# Design review: a minibinder against serine O-acetyltransferase

The target is serine O-acetyltransferase.

Target sequence: MNAIEHLIGFRNSIPKPFRRFITFLIQLYGADIPQTTQIGRNVRFPHNATGTVLHPNVVIKENCVIYQNVTIGRSDVEKPFTGDFELVIEEGCIVGAGAKILAAQGKPLHVGKKSMIGANAVLLCSTGDNEVWAGVPARKVGMRNQGN

Starting binder sequence: SGFSADRVRRYEYEDTNHVLVIFVDPERDVAIVVGREKGGDEAVAVPVDGWNSITEDDIRALPTVIQFTLNFLRAN

Predicted complex (target, then binder):
């Protein structure tokens, strides 16, 4: 478990008035992971989440791997935030280094269970389960192996 | 700065292993907890939001936050 993974876990274990300080320590590593971003059990952040930016309202379910330089947030940055924003990385997903997963308000985006988003991919719509998506814009390029 | 020393209240808190000095600005609803291990000379400052609403259970968690911070800074 790396420093960012320890900080996130500890932040979840302490009372709310103290959490902003832990969020500041996370920011010293060059990661933007708000205390309101819901991060499930056993989520890994290789390379101490260097350059990773997560929107406050994003949900990352358990057992995901989120590589460095990932952005998960809004595509409609020119509009005011209304709160009508839903972006969920379902359990067991792998998000490759440099990937951008971007949703507009009013258009929920779910990355289906056990899916893989390729390095530097730009994902703008939901996926199914066990899918591999890559490219700019990302397209389905395969399925994850299930035979192990 | 806009911070007034006349309105800051100072409290001391101690448990078996730690000494904490808490500087409270109730008008801004914040505090700064300066904590160290007993017998140690390193101190850390931890800002606290929402001090006016803080519970006794929250206060009892402060030594854990101080100790984690001391250990984290020593390792990094």
């Amino acid at each position: 478990m790396n420093a960012i993974e320890h900080l996130i876990g500890f932040r979840n274990s302490i009372p709310k008035p103290f959490r902003r300080f832990i969020t500041f320590l996370i920011q010293l590593y060059g990661a933007d992971i708000p205390q309101t971003t819901q991060i499930g059990r056993n989520v890994r952040f290789p390379h101490n989440a260097t350059g990773t930016v997560l929107h406050p309202n994003v949900v990352i379910k358990e057992n995901c791997v989120i590589y460095q330089n990932v952005t998960i947030g809004r595509s409609d940055v020119e509009k005011p935030f209304t709160g009508d924003f839903e972006l969920v990385i379902e359990e067991g997903c792998i998000v490759g280094a440099g990937a951008k997963i971007l949703a507009a308000q009013g258009k929920p985006l779910h990355v289906g269970k056990k899916s893989m988003i390729g390095a530097n991919a730009v994902l703008l719509c939901s996926t199914g389960d066990n899918e591999v998506w890559a490219g700019v814009p990302a397209r389905k390029v395969g399925m994850r192996n299930q035979g192990n | 700065s806009g911070f007034s020393a006349d309105r800051v209240r100072r409290y001391e808190y101690e448990d078996t292993n730690h000494v904490l000095v808490i500087f409270v600005d109730p008008e801004r609803d914040v505090a700064i907890v300066v904590g160290r291990e007993k017998g140690g000379d390193e101190a850390v400052a931890v800002p606290v939001d929402g001090w006016n609403s803080i519970t006794e259970d929250d206060i009892r968690a402060l030594p854990t936050v101080i100790q984690f911070t001391l250990n984290f800074l020593r390792a990094n």

Every structure and every binding outcome below comes from computation; none has been measured.

## 1. V48Q/L62E/F68M

This mutant changes three binder residues. V48, on strand 4, packs against target P17 and F18; L62, on the helix, covers target F18; and F68, further along the helix, sits on target L7 and F10. After V48Q/L62E/F68M, the model expects a large loss in affinity relative to the working design. It finds no reliable placement for the new side chains. Two of the three substitutions put polar or charged groups against greasy target residues, a likely problem, but the trial cannot divide the blame. The starting design stays as the working design.

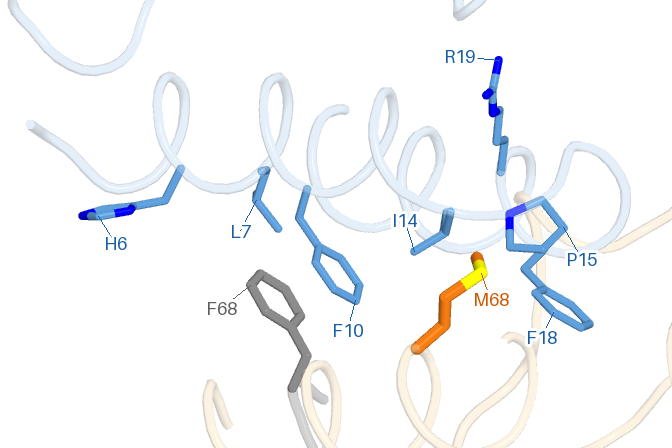
F68M in orange over the old F68 in gray, laid onto the earlier pose, with target H6, L7, F10 and F18 among the blue residues. These views use one predicted model apiece and draw its polar contacts as dashes; only those that persist from model to model count as bonds in the text.

## 2. F68R

Here F68 changes alone. In the working design its ring rests on target L7 and F10. I'd call F68R a clear loser for binding the target, as predicted, with a large drop. No dependable pose emerges, so there are no new contacts to read. The likely reason is that arginine brings a positive charge to a spot lined by hydrophobic side chains. F68 stays.

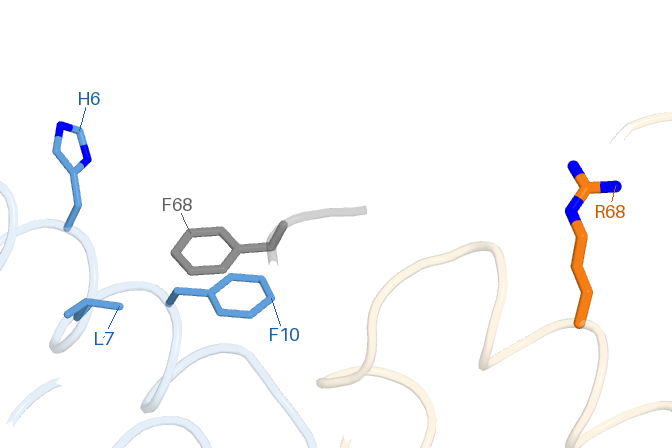
F68R laid onto the earlier pose, near target H6, L7 and F10.

## 3. D49A/F68E/N76E

D49, on strand 4, forms a salt bridge with target R20, and its backbone hydrogen-bonds with the backbone of target P17. F68 covers target L7 and F10, and N76, at the binder's C-terminal end, hydrogen-bonds to target Y29. The predicted binding call for D49A/F68E/N76E is a loss, though not among the most severe sort. A49 and E76 make no lasting contact with the target. E68 hydrogen-bonds to target H6 and still touches F10, while binder F72 picks up target L28. Losing the charge pair with R20 probably hurts, but the three effects are not separated. The working design is unchanged.

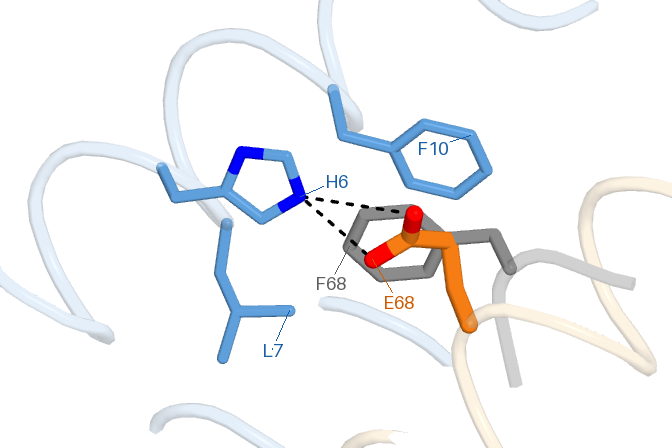
F68E beside target H6, L7 and F10.

## 4. D49E/A61E/F68L

D49 again pairs with target R20; A61, on the helix, lies against target P15; F68 sits on target L7 and F10. From what the model says, D49E/A61E/F68L likely diminishes binding, and by a large margin. The interface is not confidently placed. D49E keeps the negative charge but lengthens the side chain, A61E adds bulk and charge beside a proline, and F68L removes an aromatic ring. Any of these could matter, and the trial doesn't say which. None is carried forward.

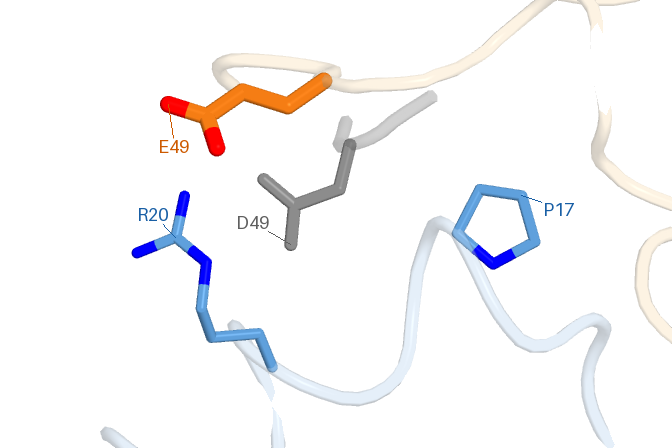
D49E laid onto the earlier pose, near target P17 and R20.

## 5. E37H/D58E/T64K

E37, on strand 3, has no steady contact with the target. D58, on the helix, packs against target P15 and F18, and T64, two turns along, against target F10. With E37H/D58E/T64K in place, the binder plausibly binds the target much worse, according to the prediction. The model cannot settle on a pose. A charged lysine facing F10 is one plausible cause, though the longer acid at 58 may contribute too. The working design stands.

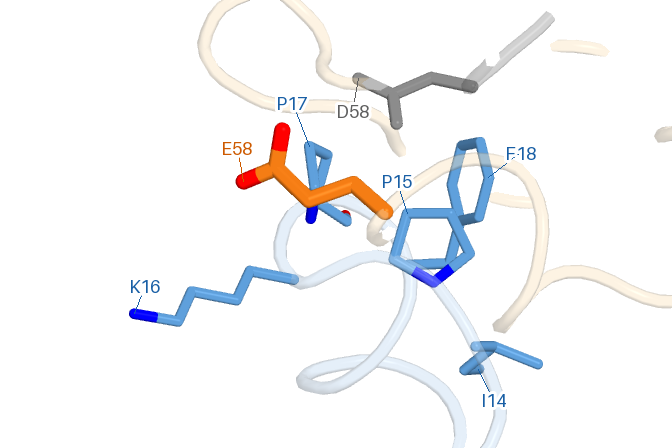
D58E laid onto the earlier pose, near target P15, P17 and F18.

## 6. T64E

T64 now changes by itself; its small side chain rests on target F10. T64E is unfavorable for binding in the model, and strongly so. No trustworthy pose is found. The likely reason is that glutamate is larger and carries a negative charge, neither of which suits a close approach to a phenylalanine ring. T64 is kept.

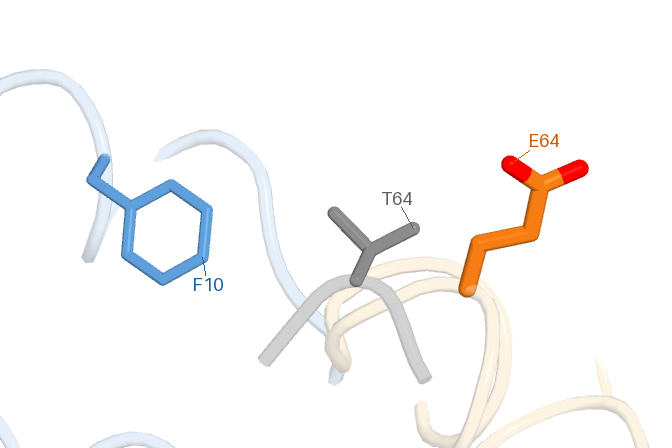
T64E laid onto the earlier pose, facing target F10.

## 7. F72I

F72, near the end of the helix, packs against target A3, L7 and Y29. After F72I, the binder is predicted to show a large loss in affinity against the working design. Its placement is no longer confident. Isoleucine is still hydrophobic, so greasiness alone seems not to be enough; the missing aromatic ring, which can stack with or lie against Y29, is the probable cost. F72 remains.

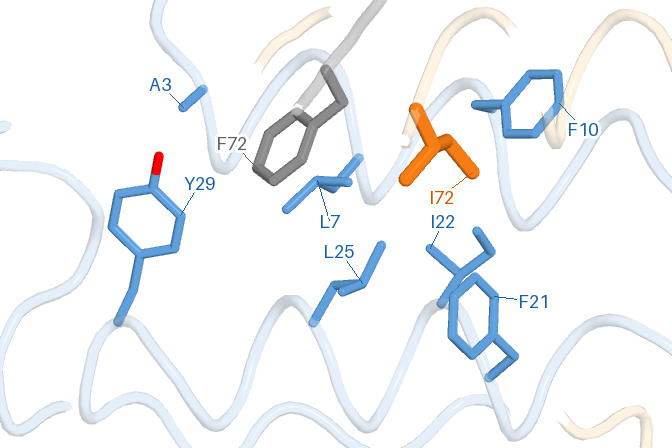
F72I laid onto the earlier pose, with target A3, L7, L25 and Y29 among the residues drawn.

## 8. R9E

R9, on strand 1, lies away from the target and makes no steady contact with it. The substitution reverses its charge. I'd call R9E a winner for binding the target, on the model's prediction. E9 doesn't touch the target either, and D49 even loses some packing against target R20. The contacts therefore don't explain the gain. R9E is carried forward into the working design.

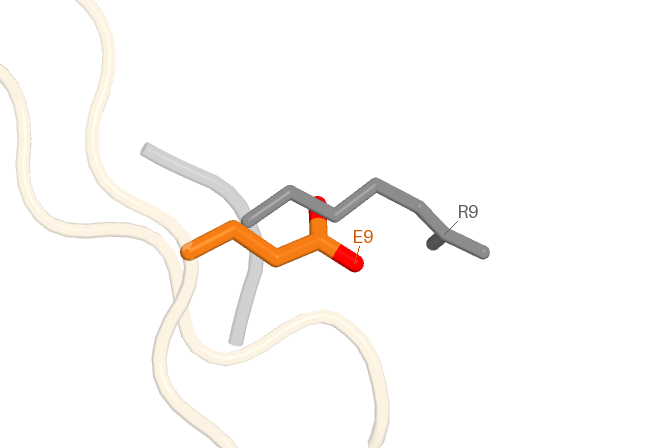
R9E on the binder, where no target residue is close enough to be drawn.

## 9. D49S/I54V/F68L

In the working design, D49 holds its salt bridge with target R20, I54, in a loop, packs against target P17 and F18, and F68 covers target L7 and F10. The computed binding call for D49S/I54V/F68L is a large loss. S49 makes only slight contact with P17 and R20, V54 keeps both of its neighbors, and L68 retains F10 but not L7. Binder F72 gains target L25, evidently without compensating. The missing charge pair and the missing ring are both likely contributors. Nothing is carried forward.

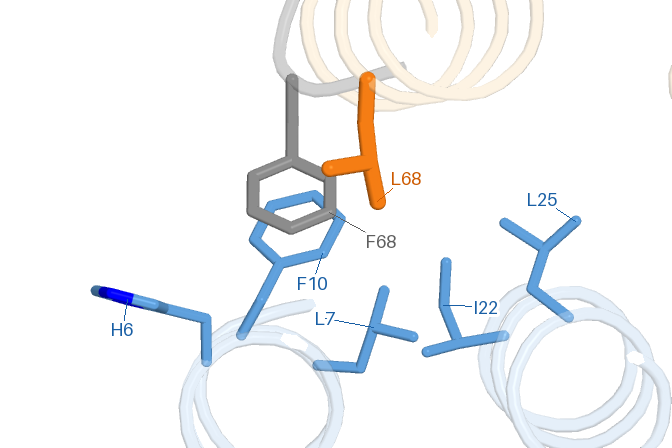
F68L near target H6, L7, F10 and L25.

## 10. P47F

P47, on strand 4, lies against target F21. The substitution offers that residue a larger, aromatic partner. From what the model says, P47F likely diminishes binding, with a large drop. No firm pose is obtained. An aromatic side chain ought to be compatible with F21, so simple chemistry doesn't account for the result, and there are no reliable contacts to consult. P47 stays for now.

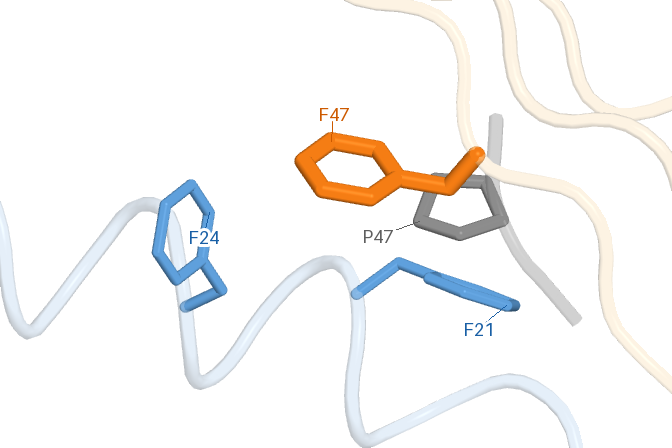
P47F near target F21 and F24.

## 11. A45L/V46I/L62F

All three substitutions enlarge hydrophobic residues. A45 grazes target F21, V46 packs against it, and L62 covers target F18. With A45L/V46I/L62F in place, the binder plausibly binds the target far worse, as modelled. Each new side chain keeps its predecessor's contact, but binder I54 and D58 both lose their hold on F18. The added bulk may disturb their fit, although the trial doesn't show which substitution is responsible. The working design is unchanged.

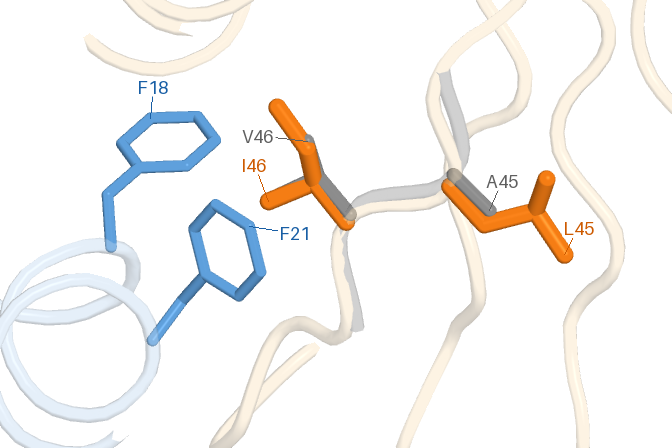
V46I and A45L near target F18 and F21.

## 12. P47F/F72W/L73R

P47F returns, now with two helix substitutions. P47 touches target F21, F72 packs against target A3, L7 and Y29, and L73 has no steady target contact. P47F/F72W/L73R is favorable for binding, the model predicts. F47 packs against F21. W72 reaches L7, L25, L28 and Y29 and adds a hydrogen bond to Y29. R73 stays clear of the target, and D49 regains its backbone hydrogen bond with P17. The broader contact of W72 is a likely help, but the credit remains shared. All three join R9E in the working design.

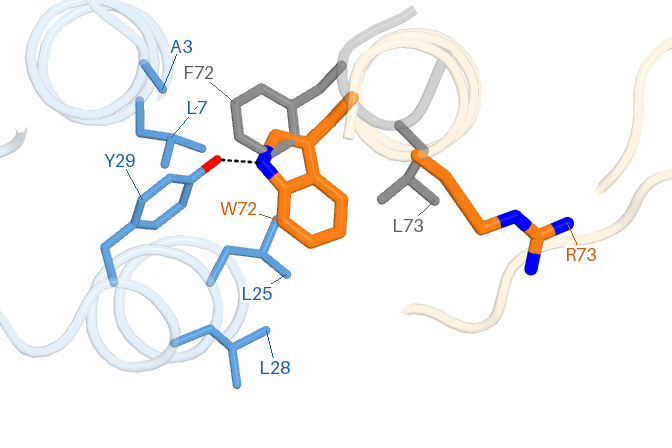
F72W and L73R near target A3, L7, L25, L28 and Y29.

## 13. L62E

L62 packs against target F18 from the helix. After L62E, the model expects a large loss in affinity relative to the working design. The pose is no longer confident. A negative charge replacing a hydrophobic side chain against a phenylalanine is the likely reason. L62 is kept.

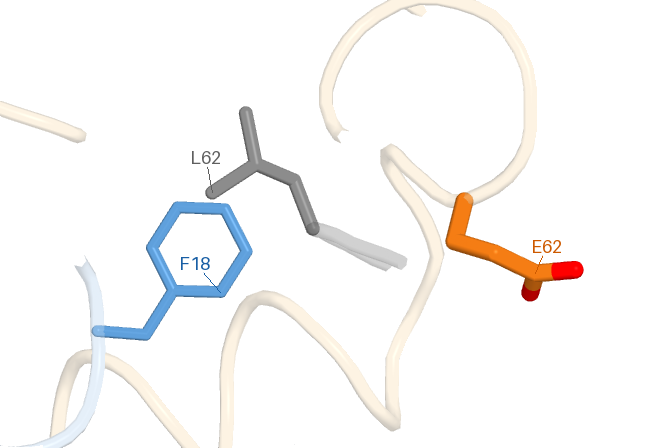
L62E laid onto the earlier pose, facing target F18.

## 14. N76W

N76 hydrogen-bonds to target Y29 from the binder's C-terminal end. I'd call N76W a loser for binding the target, again as a prediction, with a plain rather than large drop. W76 packs against target N2, A3 and H6 instead, and the hydrogen bond is gone. The new surface contact apparently doesn't repay that polar one. N76 stays.

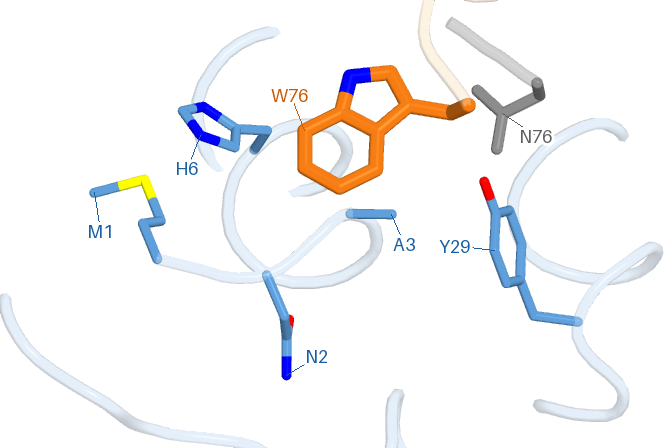
N76W near target N2, A3, H6 and Y29.

## 15. F68N

F68 still covers target L7 and F10. This substitution swaps its ring for a small polar amide. The predicted binding call for F68N is a large loss. The model gives no dependable pose. Asparagine has no charge, so polarity and lost hydrophobic surface are probably enough to do harm here. F68 is kept.

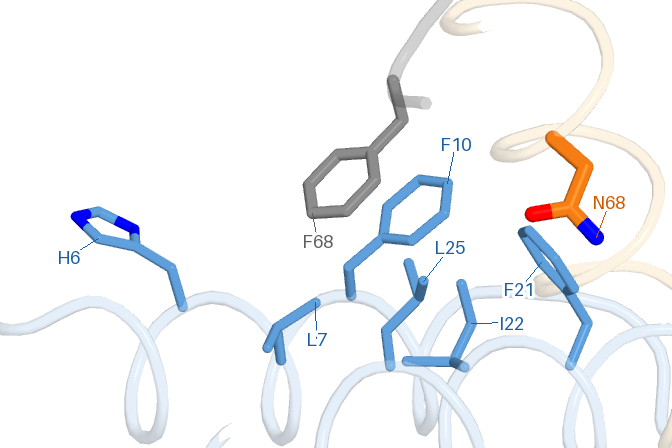
F68N laid onto the earlier pose, with target H6, L7, F10 and L25 among the residues drawn.

## 16. D15E

D15 sits in a loop with no steady contact to the target. Glutamate keeps its charge and is slightly longer. From what the model says, D15E likely enhances binding. E15 makes no target contact either, so the contacts leave the gain unexplained. D15E is carried forward.

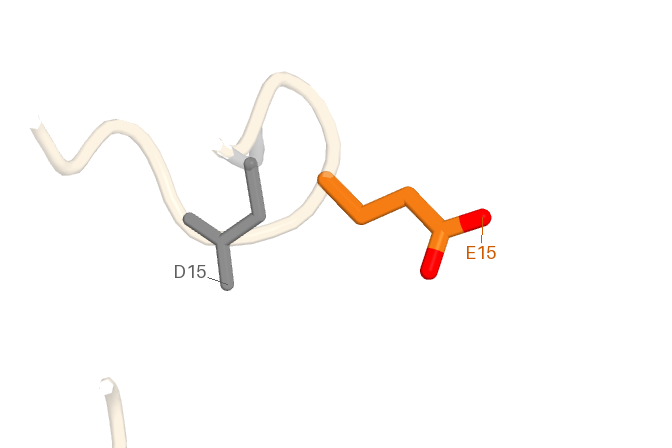
D15E, with the old binder laid onto the new pose and no target residue close enough to be drawn.

## 17. V48I

V48 packs against target P17 and F18 from strand 4. Isoleucine is just slightly larger and equally hydrophobic. With V48I in place, the binder plausibly binds the target much worse, by the model's estimate. No confident pose results. A tight fit that leaves little room for extra bulk is a reasonable guess. V48 stays.

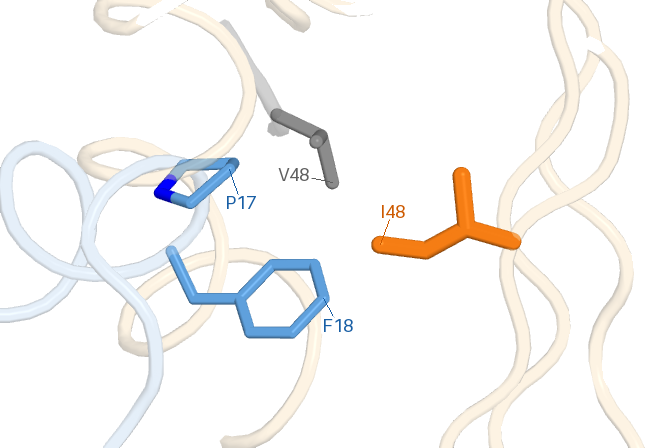
V48I laid onto the earlier pose, near target P17 and F18.

## 18. W72F

This mutant restores the starting residue at position 72 alone. W72 packs against target L25, L28 and Y29 and hydrogen-bonds to Y29. W72F is unfavorable for binding in the prediction, by a plain margin. F72 touches L7, L25 and Y29 but gives up L28 and the hydrogen bond, which probably explains the drop. It also isolates a benefit of tryptophan in this background. W72 is kept.

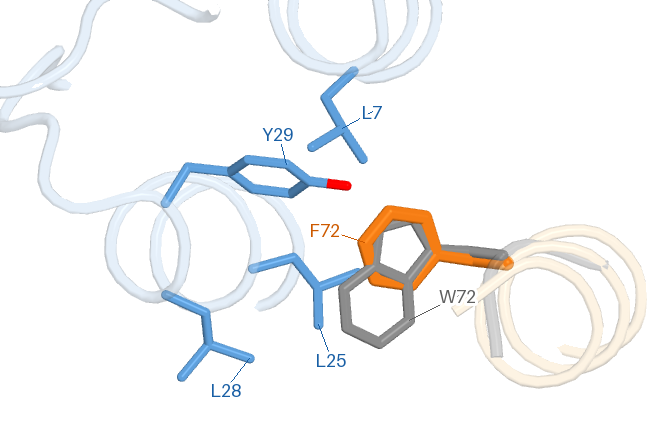
W72F near target L7, L25, L28 and Y29.

## The final design

The best design carries R9E, D15E, P47F, F72W and L73R, and its predicted gain over the start is large.

Final binder sequence: SGFSADRVERYEYEETNHVLVIFVDPERDVAIVVGREKGGDEAVAVFVDGWNSITEDDIRALPTVIQFTLNWRRAN

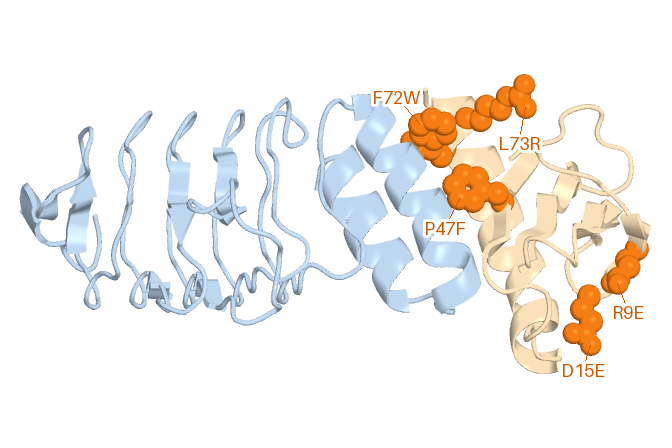
The whole final complex, target pale blue and binder pale orange, with the side chains that differ from the start as orange spheres.

## What this target wants from a binder

The predictions favor a hydrophobic helix face against the target's own greasy helices. Position 68 should stay phenylalanine, over target L7 and F10: arginine and asparagine each fail alone, and the other replacements fail in combinations. Position 62 needs a hydrophobic side chain for F18, and 64 a small, uncharged one beside F10. Position 72 favors tryptophan, which combines broad packing with a hydrogen bond to Y29; phenylalanine is weaker, and isoleucine fails in the starting background.

On strand 4, valine at 48 suits P17 and F18, and even isoleucine is too much. Aspartate at 49 pairs with R20; alanine, serine and glutamate all appear in losing mutants, though never alone. Phenylalanine at 47 fails by itself early on but belongs to a winning combination, so its value probably depends on context. Asparagine at 76 is worth keeping for Y29.

Avoid charge against F10 and F18, and be wary of added bulk near F18. The acidic residues at 9 and 15 are predicted to help without touching the target, so they are worth keeping, but they teach no contact rule.